The target is a DinB-like domain-containing protein from Bacteria candidate phyla.

Target sequence: MNTLKILNRGHQSLVDVLNDLPDQNVDRGFVTGSWTVRDIIDHLGIYEDLQLEAFRKFLDPTIATPLLDEKARGSFSEFNQKQWEKDRSQDWKEVFGRYAAAHAGLEEIIEKISPELLAKQNASQWYGEGCSLEDIIAFNFGHKKHHTAQIKLFRQRNKI

Starting minibinder sequence: MTKKEINKLLAEETIAVLDRGIAITTKILDDKNGKYADDEQFRQMLRGVLAAMKEARKEIAAAQ

Here is the predicted structure of the unmutated complex.
Amino acid sequence: MNTLKILNRGHQSLVDVLNDLPDQNVDRGFVTGSWTVRDIIDHLGIYEDLQLEAFRKFLDPTIATPLLDEKARGSFSEFNQKQWEKDRSQDWKEVFGRYAAAHAGLEEIIEKISPELLAKQNASQWYGEGCSLEDIIAFNFGHKKHHTAQIKLFRQRNKI
Amino acid sequence: MTKKEINKLLAEETIAVLDRGIAITTKILDDKNGKYADDEQFRQMLRGVLAAMKEARKEIAAAQ
């Protein structure tokens, strides 16, 4: 199954678009709306953690899932705003480190799950009716590529 | 199997995963009565996600 390859393809696109970006530039200028590069990476890290919770709950239904529970209580926009407010005090190393740790966690857990179980429908209610764990990774890929494209355009426009 | 045949099979499997993601995302965007029907900021993000999946699908298919 290509689930791990899809995850890593999206991750590598993100790493590549950040290559040689000086740390002082992660907070300078708006990539989209009122979000800086740091805000986008924080947002992607939050979703990486959400998805890791969904995978962990699949393997052990008894675990607590505080991020999934919070997301379920409101709209995506309300959830995103609340997480942004909670994370505003984090510096760049904390933001990127959280993303990288969650990504590594997803890599590790996907390797422990058979392709048949990754494709099993109704494994999670994270994303659409009948959502499989593999469907979560398809969203993860598209989400990272979308934001990677925004950062790429921002860097080109600002010659950084 | 040859290396070319293996690569084609792997590409087809990847496209199948993307096609499910495209279908799910399209269904959410088309659902006028769903949880996200009134969340325009999220819907704009999903349109970007959908476009990215379609672009990747096209690139993978063209490389074969």

Every structure and binding outcome here is a computed prediction, not a measurement.

## Mutant 1

Does the binder's Met53Phe variant lose affinity for the target? No, it is predicted to gain affinity. Met53, in the binder's second helix, rests against the target's Ala138, while phenylalanine also reaches Phe139 and Phe141. The ring probably fills this hydrophobic patch more completely. This mutant becomes the parent sequence.

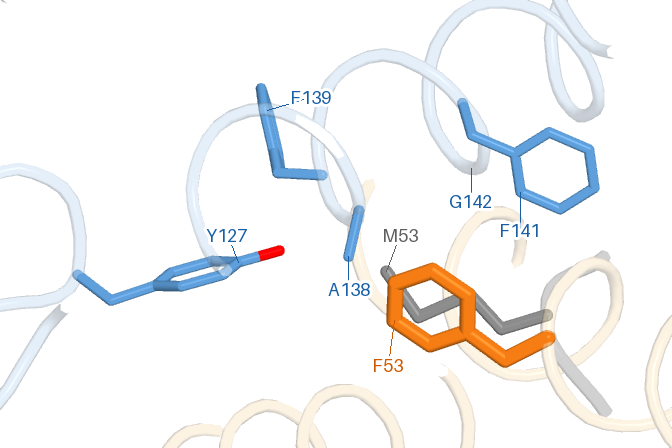
Met53Phe, with the old side chain gray, the new one orange, and target residues including Ala138, Phe139 and Phe141 blue. These views use one predicted model apiece and draw its polar contacts as dashes; a bond that most other predictions lack is treated as absent in the text.

## Mutant 2

Does Glu13Thr + Thr14Asn + Gln41Asp + Gly48Thr damage binding? It does; predicted binding suffers greatly. In the parent sequence, Thr14 hydrogen-bonds to the target's Asn2, and Gln41 lies against the target's Phe76 and Ser77 while bonding to Asn80. The mutant cannot be placed reliably on the target, so its contacts offer no explanation. It is discarded.

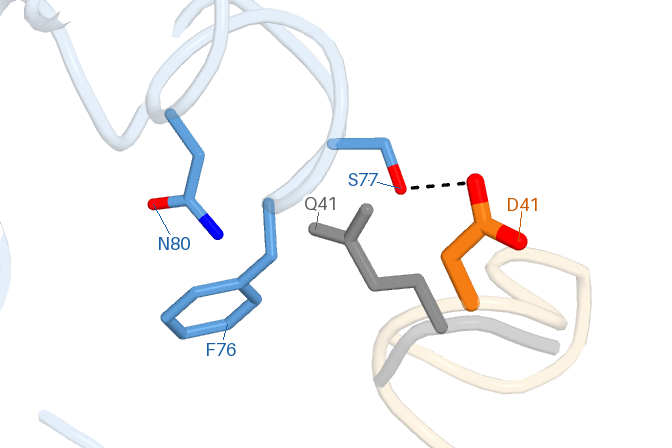
Gln41Asp near the target's Phe76, Ser77 and Asn80.

## Mutant 3

Can you tell whether Val49Met damages the interface? Yes, predicted binding suffers. Methionine keeps valine's contacts with the target's Phe139 and Gly142 and adds His143. Elsewhere, binder Tyr36 leaves the target's Ser75, and Gln41 loses its bond to Asn80. Those losses may outweigh the longer reach, and the edit is not kept.

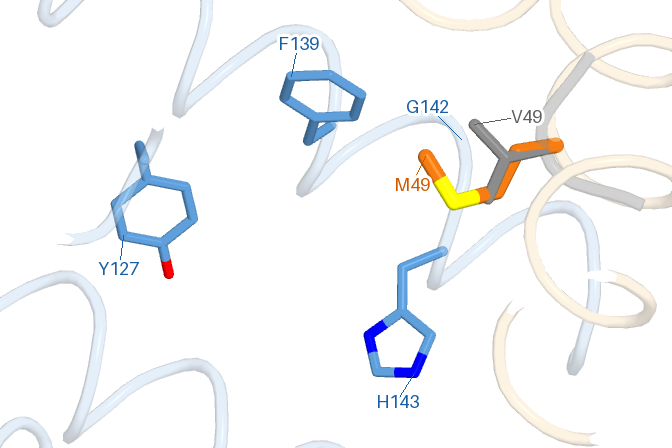
Val49Met beside the target's Phe139, Gly142 and His143.

## Mutant 4

Would Leu10Glu + Val17Ile + Gly21Ala + Val49Met improve, impair or maintain binding? It is predicted to improve it. In the first helix, Leu10 only grazes the target, whereas Glu10 forms a salt bridge with the target's Lys5 and a backbone hydrogen bond to Asn2. Ile17 keeps valine's contacts with the target's Ile6 and Glu134, Ala21 edges toward Ala138 and Phe139, and Met49 again reaches His143.

Since Val49Met alone is unfavorable, the gain presumably depends on one or more of its companions. All four edits enter the parent sequence.

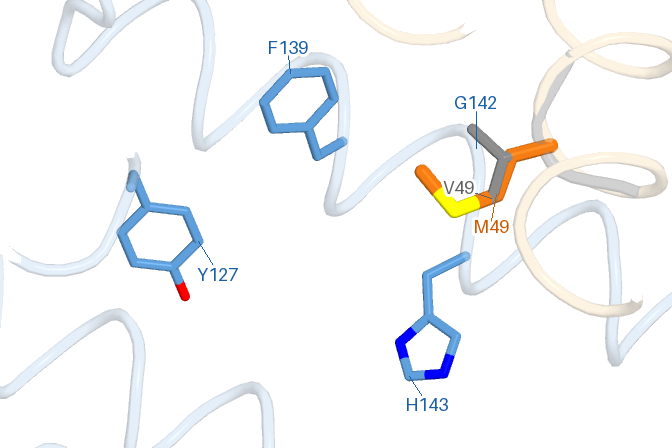
Val49Met with the target's Tyr127, Phe139, Gly142 and His143.

## Mutant 5

After Glu13Val + Ile17Val + Asp39Ser + Met45Trp, how well does the binder bind? Far less well, by prediction. Asp39, in the binder's loop, hydrogen-bonds to the target's Ser77 and the backbone of Phe76 and Ser77; the shorter, uncharged serine hardly reaches them. Val13 cannot keep glutamate's bond to the target's Asn2, and Trp45 bonds to His143 but leaves His146. The lost polar contacts may contribute. The parent sequence stands.

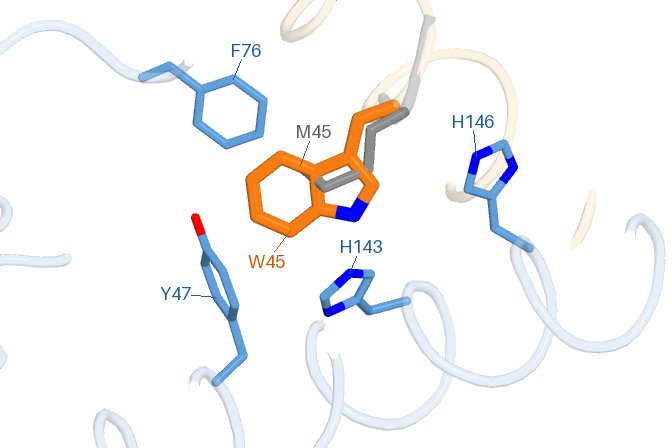
Met45Trp among the target's Phe76, His143 and His146.

## Mutant 6

Does the Leu18Ile + Arg20Asn + Lys35Arg + Tyr36Phe variant lose affinity? Yes, predicted affinity drops. Arg20 forms a salt bridge with the target's Asp135 and bonds to the Gly130 backbone, while neutral Asn20 manages only a hydrogen bond to Asp135. Ile18 loses leucine's contact with the target's Phe141, Arg35 drops a bond to the Ala72 backbone, and Phe36 trades Ser75 for Tyr127. The missing charge pair is one plausible cause. None of these edits is kept.

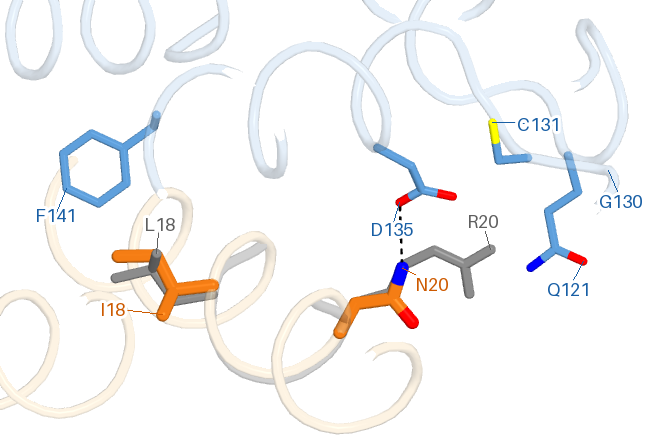
Arg20Asn + Leu18Ile with the target's Gly130, Asp135 and Phe141.

## Mutant 7

Assess whether Ala21Val + Ile24Val + Tyr36Arg + Phe53Thr damages binding. It does, severely, in the prediction. Small, polar Thr53 gives up the ring's packing against the target's Ala138, Phe139 and Phe141. Arg36 abandons the target's Ser75 and Phe76 and bonds to the backbone of Lys71, bringing two positive charges close together. Both changes look costly, and Val21's closer contact with the target's Ala138 evidently does not compensate. The mutant is set aside.

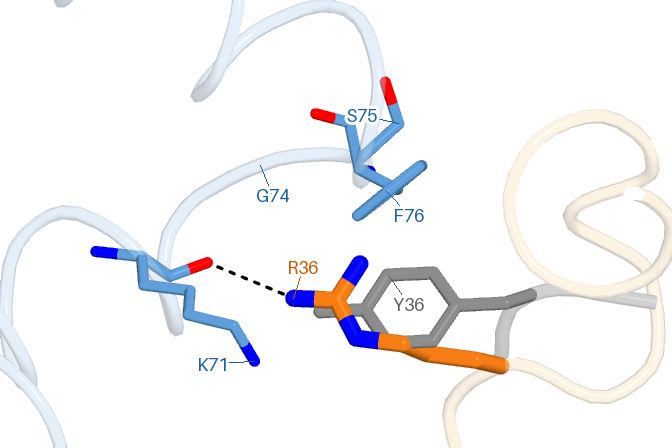
Tyr36Arg near the target's Lys71, Ser75 and Phe76.

## Mutant 8

Can you tell whether Arg20Lys + Ile24Leu + Gly48Glu + Ile60Met damages the interface? Yes, predicted binding suffers badly. Yet Lys20 and Leu24 preserve their predecessors' contacts, including those with the target's Asp135, and Glu48 adds a hydrogen bond to His146. Met60 eases away from the target's Arg9, and binder Met45 leaves His143. These modest changes do not explain so large a drop. The parent sequence is unchanged.

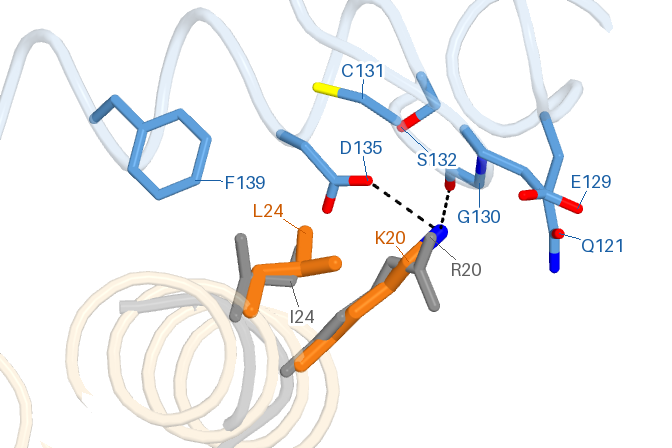
Arg20Lys + Ile24Leu beside the target's Gly130, Asp135 and Phe139.

## Mutant 9

Estimate whether Ile24Arg + Asp39Ile + Gln41His + Gly48Tyr improves, impairs or maintains binding. It likely impairs it. Arg24 gains a salt bridge with the target's Asp135 but gives up isoleucine's packing on Phe139. Nonpolar Ile39 loses the loop's hydrogen bonds to the target's Phe76 and Ser77, and His41 loses the bond to Asn80. Tyr48 meets the target's His146, and the binder shifts position. The new contacts apparently cannot replace the old ones, and the edits are dropped.

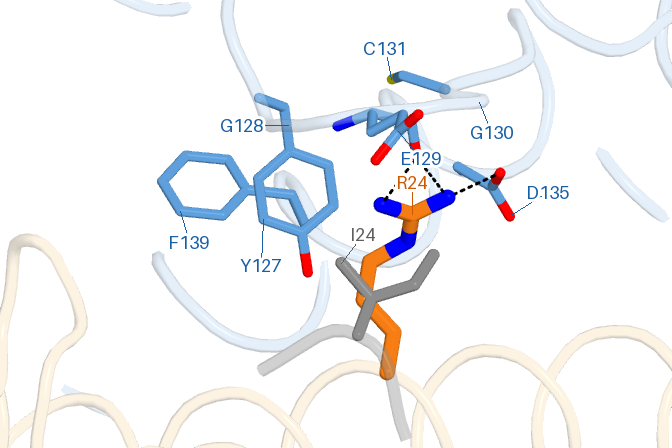
Ile24Arg with the target's Tyr127, Glu129, Asp135 and Phe139.

## Mutant 10

How well does the binder bind after Ile17Lys + Arg20Lys + Ala21Tyr + Gly48Thr? Much less well, the prediction says. Lys17 trades packing on the target's Ile6 for a salt bridge with Glu134. Bulky Tyr21 presses against the target's Asp135 and Ala138, while Lys20 holds none of arginine's contacts. The binder moves, and Glu10 parts from the target's Lys5. A ring where alanine sat may be forcing the rearrangement. This mutant is not carried forward.

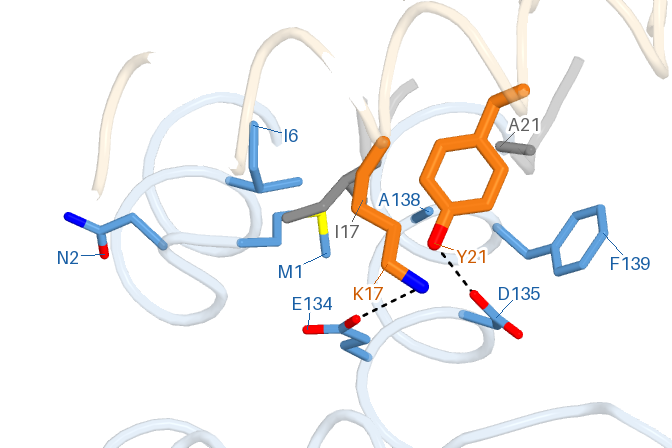
Ile17Lys + Ala21Tyr near the target's Ile6, Glu134, Asp135 and Ala138.

## Mutant 11

Does the Glu10Arg + Thr25Ile + Asp39Glu + Glu59Lys variant lose affinity? No, predicted affinity is preserved. The charge reversals at positions 10 and 59 break salt bridges with the target's Lys5 and Arg9, but the binder shifts and its Glu13 pairs with both. Glu39 keeps a bond to the target's Phe76 backbone and gains a salt bridge with Lys71, while Ile25 settles against Phe139. Gains and losses seem to balance, and the parent sequence stays.

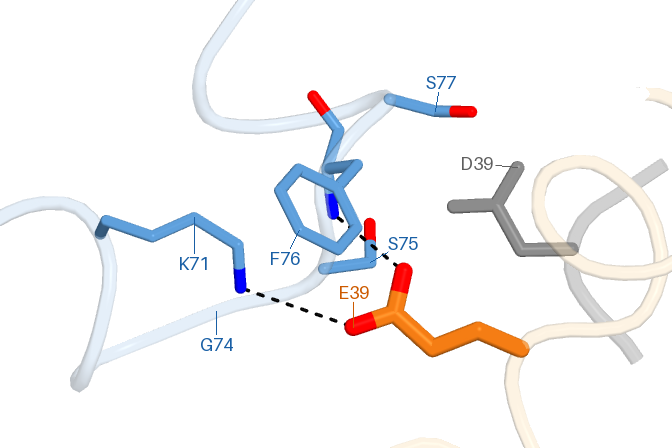
Asp39Glu beside the target's Lys71, Ser75, Phe76 and Ser77.

## Mutant 12

Does Glu10Leu + Glu13Leu + Ile24Ala + Met49Val damage binding? It does; predicted binding falls sharply. The leucines cannot keep the salt bridge to the target's Lys5 or Glu13's hydrogen bond to Asn2. Ala24 no longer reaches the target's Asp135 or Phe139, and Val49 retains only Gly142. Shortening both side chains that cover Phe139 may leave the center of the interface underpacked. The edits are discarded.

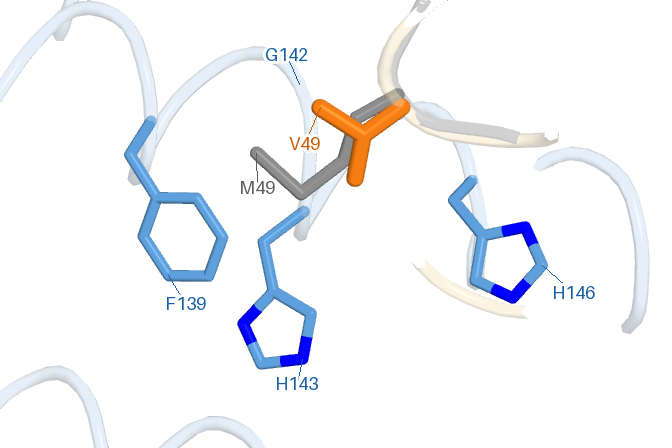
Met49Val with the target's Phe139, Gly142 and His143.

## Mutant 13

Can you tell whether Asn7Lys + Glu13Lys + Met45Thr + Ala52Val damages the interface? No, it is predicted to benefit binding. Lys13 swaps a hydrogen bond to the target's Asn2 for a salt bridge with Glu134. Val52 extends alanine's contact with the target's Lys145 to Phe141 and Gly142. Thr45 largely withdraws from the interface, and position 7 stays out of it.

Binder Ile28, Tyr36 and Phe42 now gather around the target's Tyr127. The added packing and charge pairing could each help, though no edit is tested alone. This becomes the parent sequence.

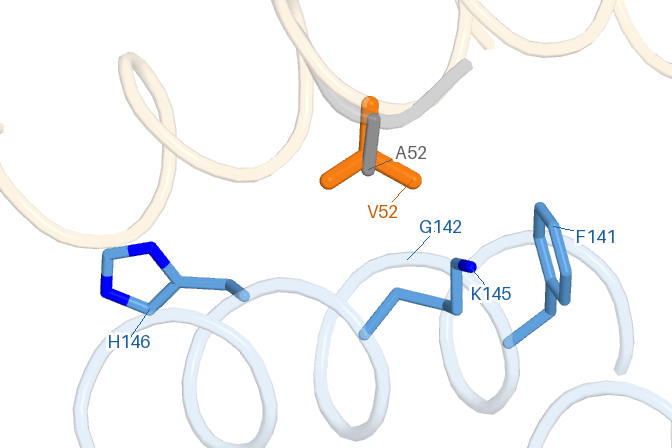
Ala52Val beside the target's Phe141, Gly142 and Lys145.

## Mutant 14

Would Leu9Arg + Glu40Pro + Gln44Gly + Ile60Thr improve, impair or maintain binding? It likely maintains it. Binder positions 9 and 40 make no lasting target contact before or after. Position 44 only brushes the target's His146, and Thr60 only brushes the target's Arg9. Their peripheral locations probably explain the tolerance, even of proline and glycine, which often weaken helices. The parent sequence is retained.

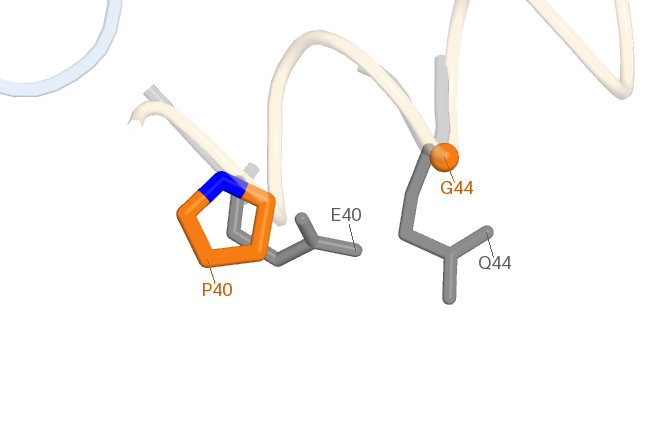
Gln44Gly + Glu40Pro, with no target residue close enough to be drawn.

## Mutant 15

After Ala21Phe, how well does the binder bind? Far less well than before, by prediction. Ala21 already fits against the target's Phe139. The ring adds Tyr127 and Ala138, but binder Ile24 loses Phe139 and Met49 loses Tyr127. The site probably lacks room, so a large side chain displaces its neighbors. Alanine stays.

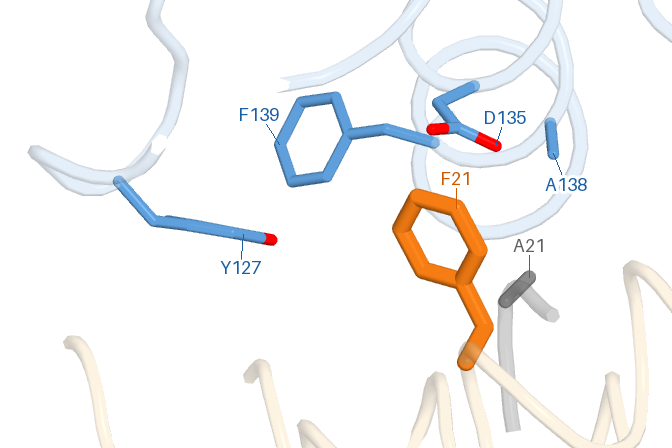
Ala21Phe among the target's Tyr127, Ala138 and Phe139.

## Mutant 16

Does the Lys13Gln + Met49Gln + Val52Ala + Ala56Lys variant lose affinity? No, predicted affinity holds. Gln13 loses the salt bridge with the target's Glu134, and Ala52 keeps only Lys145. Gln49 leaves the target's Phe139 but hydrogen-bonds to Tyr127. Lys56 keeps alanine's contact with the target's Phe141 and also lies against Arg9, despite their like charges. The new contacts may offset the losses, and the parent sequence remains.

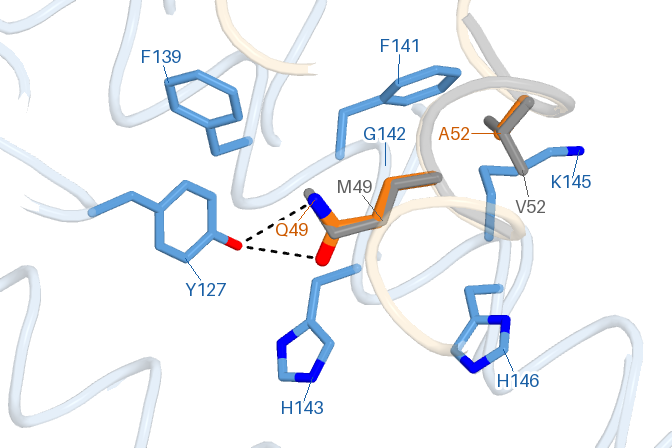
Met49Gln + Val52Ala with the target's Tyr127, Phe139, Phe141 and Lys145.

## What this target wants

The best design is mutant 13, which also inherits the edits of mutants 1 and 4. It is predicted to bind far better than the starting binder, with a confidently modelled interface.

Final sequence: MTKKEIKKLEAEKTIAILDRAIAITTKILDDKNGKYADDEQFRQTLRGMLAVFKEARKEIAAAQ

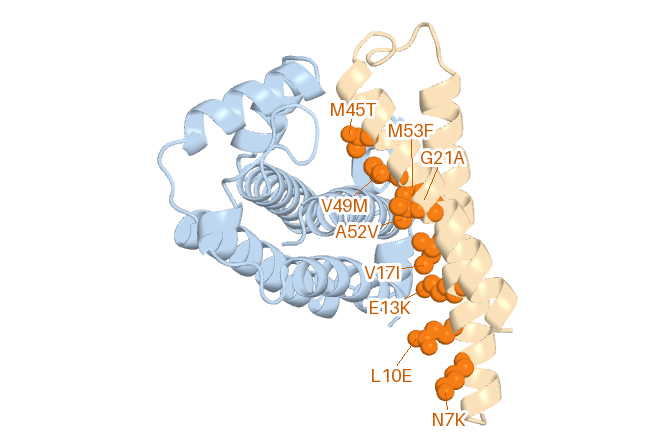
The final complex, with the target pale blue, the binder pale orange, and side chains that differ from the start as orange spheres.

The predictions favor hydrophobic cover over the target's Ala138, Phe139, Phe141 and Gly142. The clearest preferences, each backed by a single edit, are an aromatic ring at binder position 53 and a small residue at 21. Ile24, Met49 and Val52 complete this core, although methionine at 49 is unfavorable when introduced alone, and a mutant with Gln49 and Ala52 holds level. Binder Ile28, Tyr36 and Phe42 surround the target's Tyr127, with the latter two also covering Phe76.

Around the core, the predictions favor complementary polar groups: binder Arg20 by the target's Glu134 and Asp135, and an acidic residue at 39 by the backbone of Phe76. Binder Glu10, Lys13 and Glu59 pair with the target's Lys5, Glu134 and Arg9, but these outer pairs appear replaceable.

Above all, the predictions argue against bulk at position 21. Every mutant that replaces Arg20, Ile24, Gly48 or Phe53 also fares worse, as does the one placing arginine near the target's Lys71 at position 36, though these edits always come with others. Added contacts seem to help only when the neighboring side chains still fit.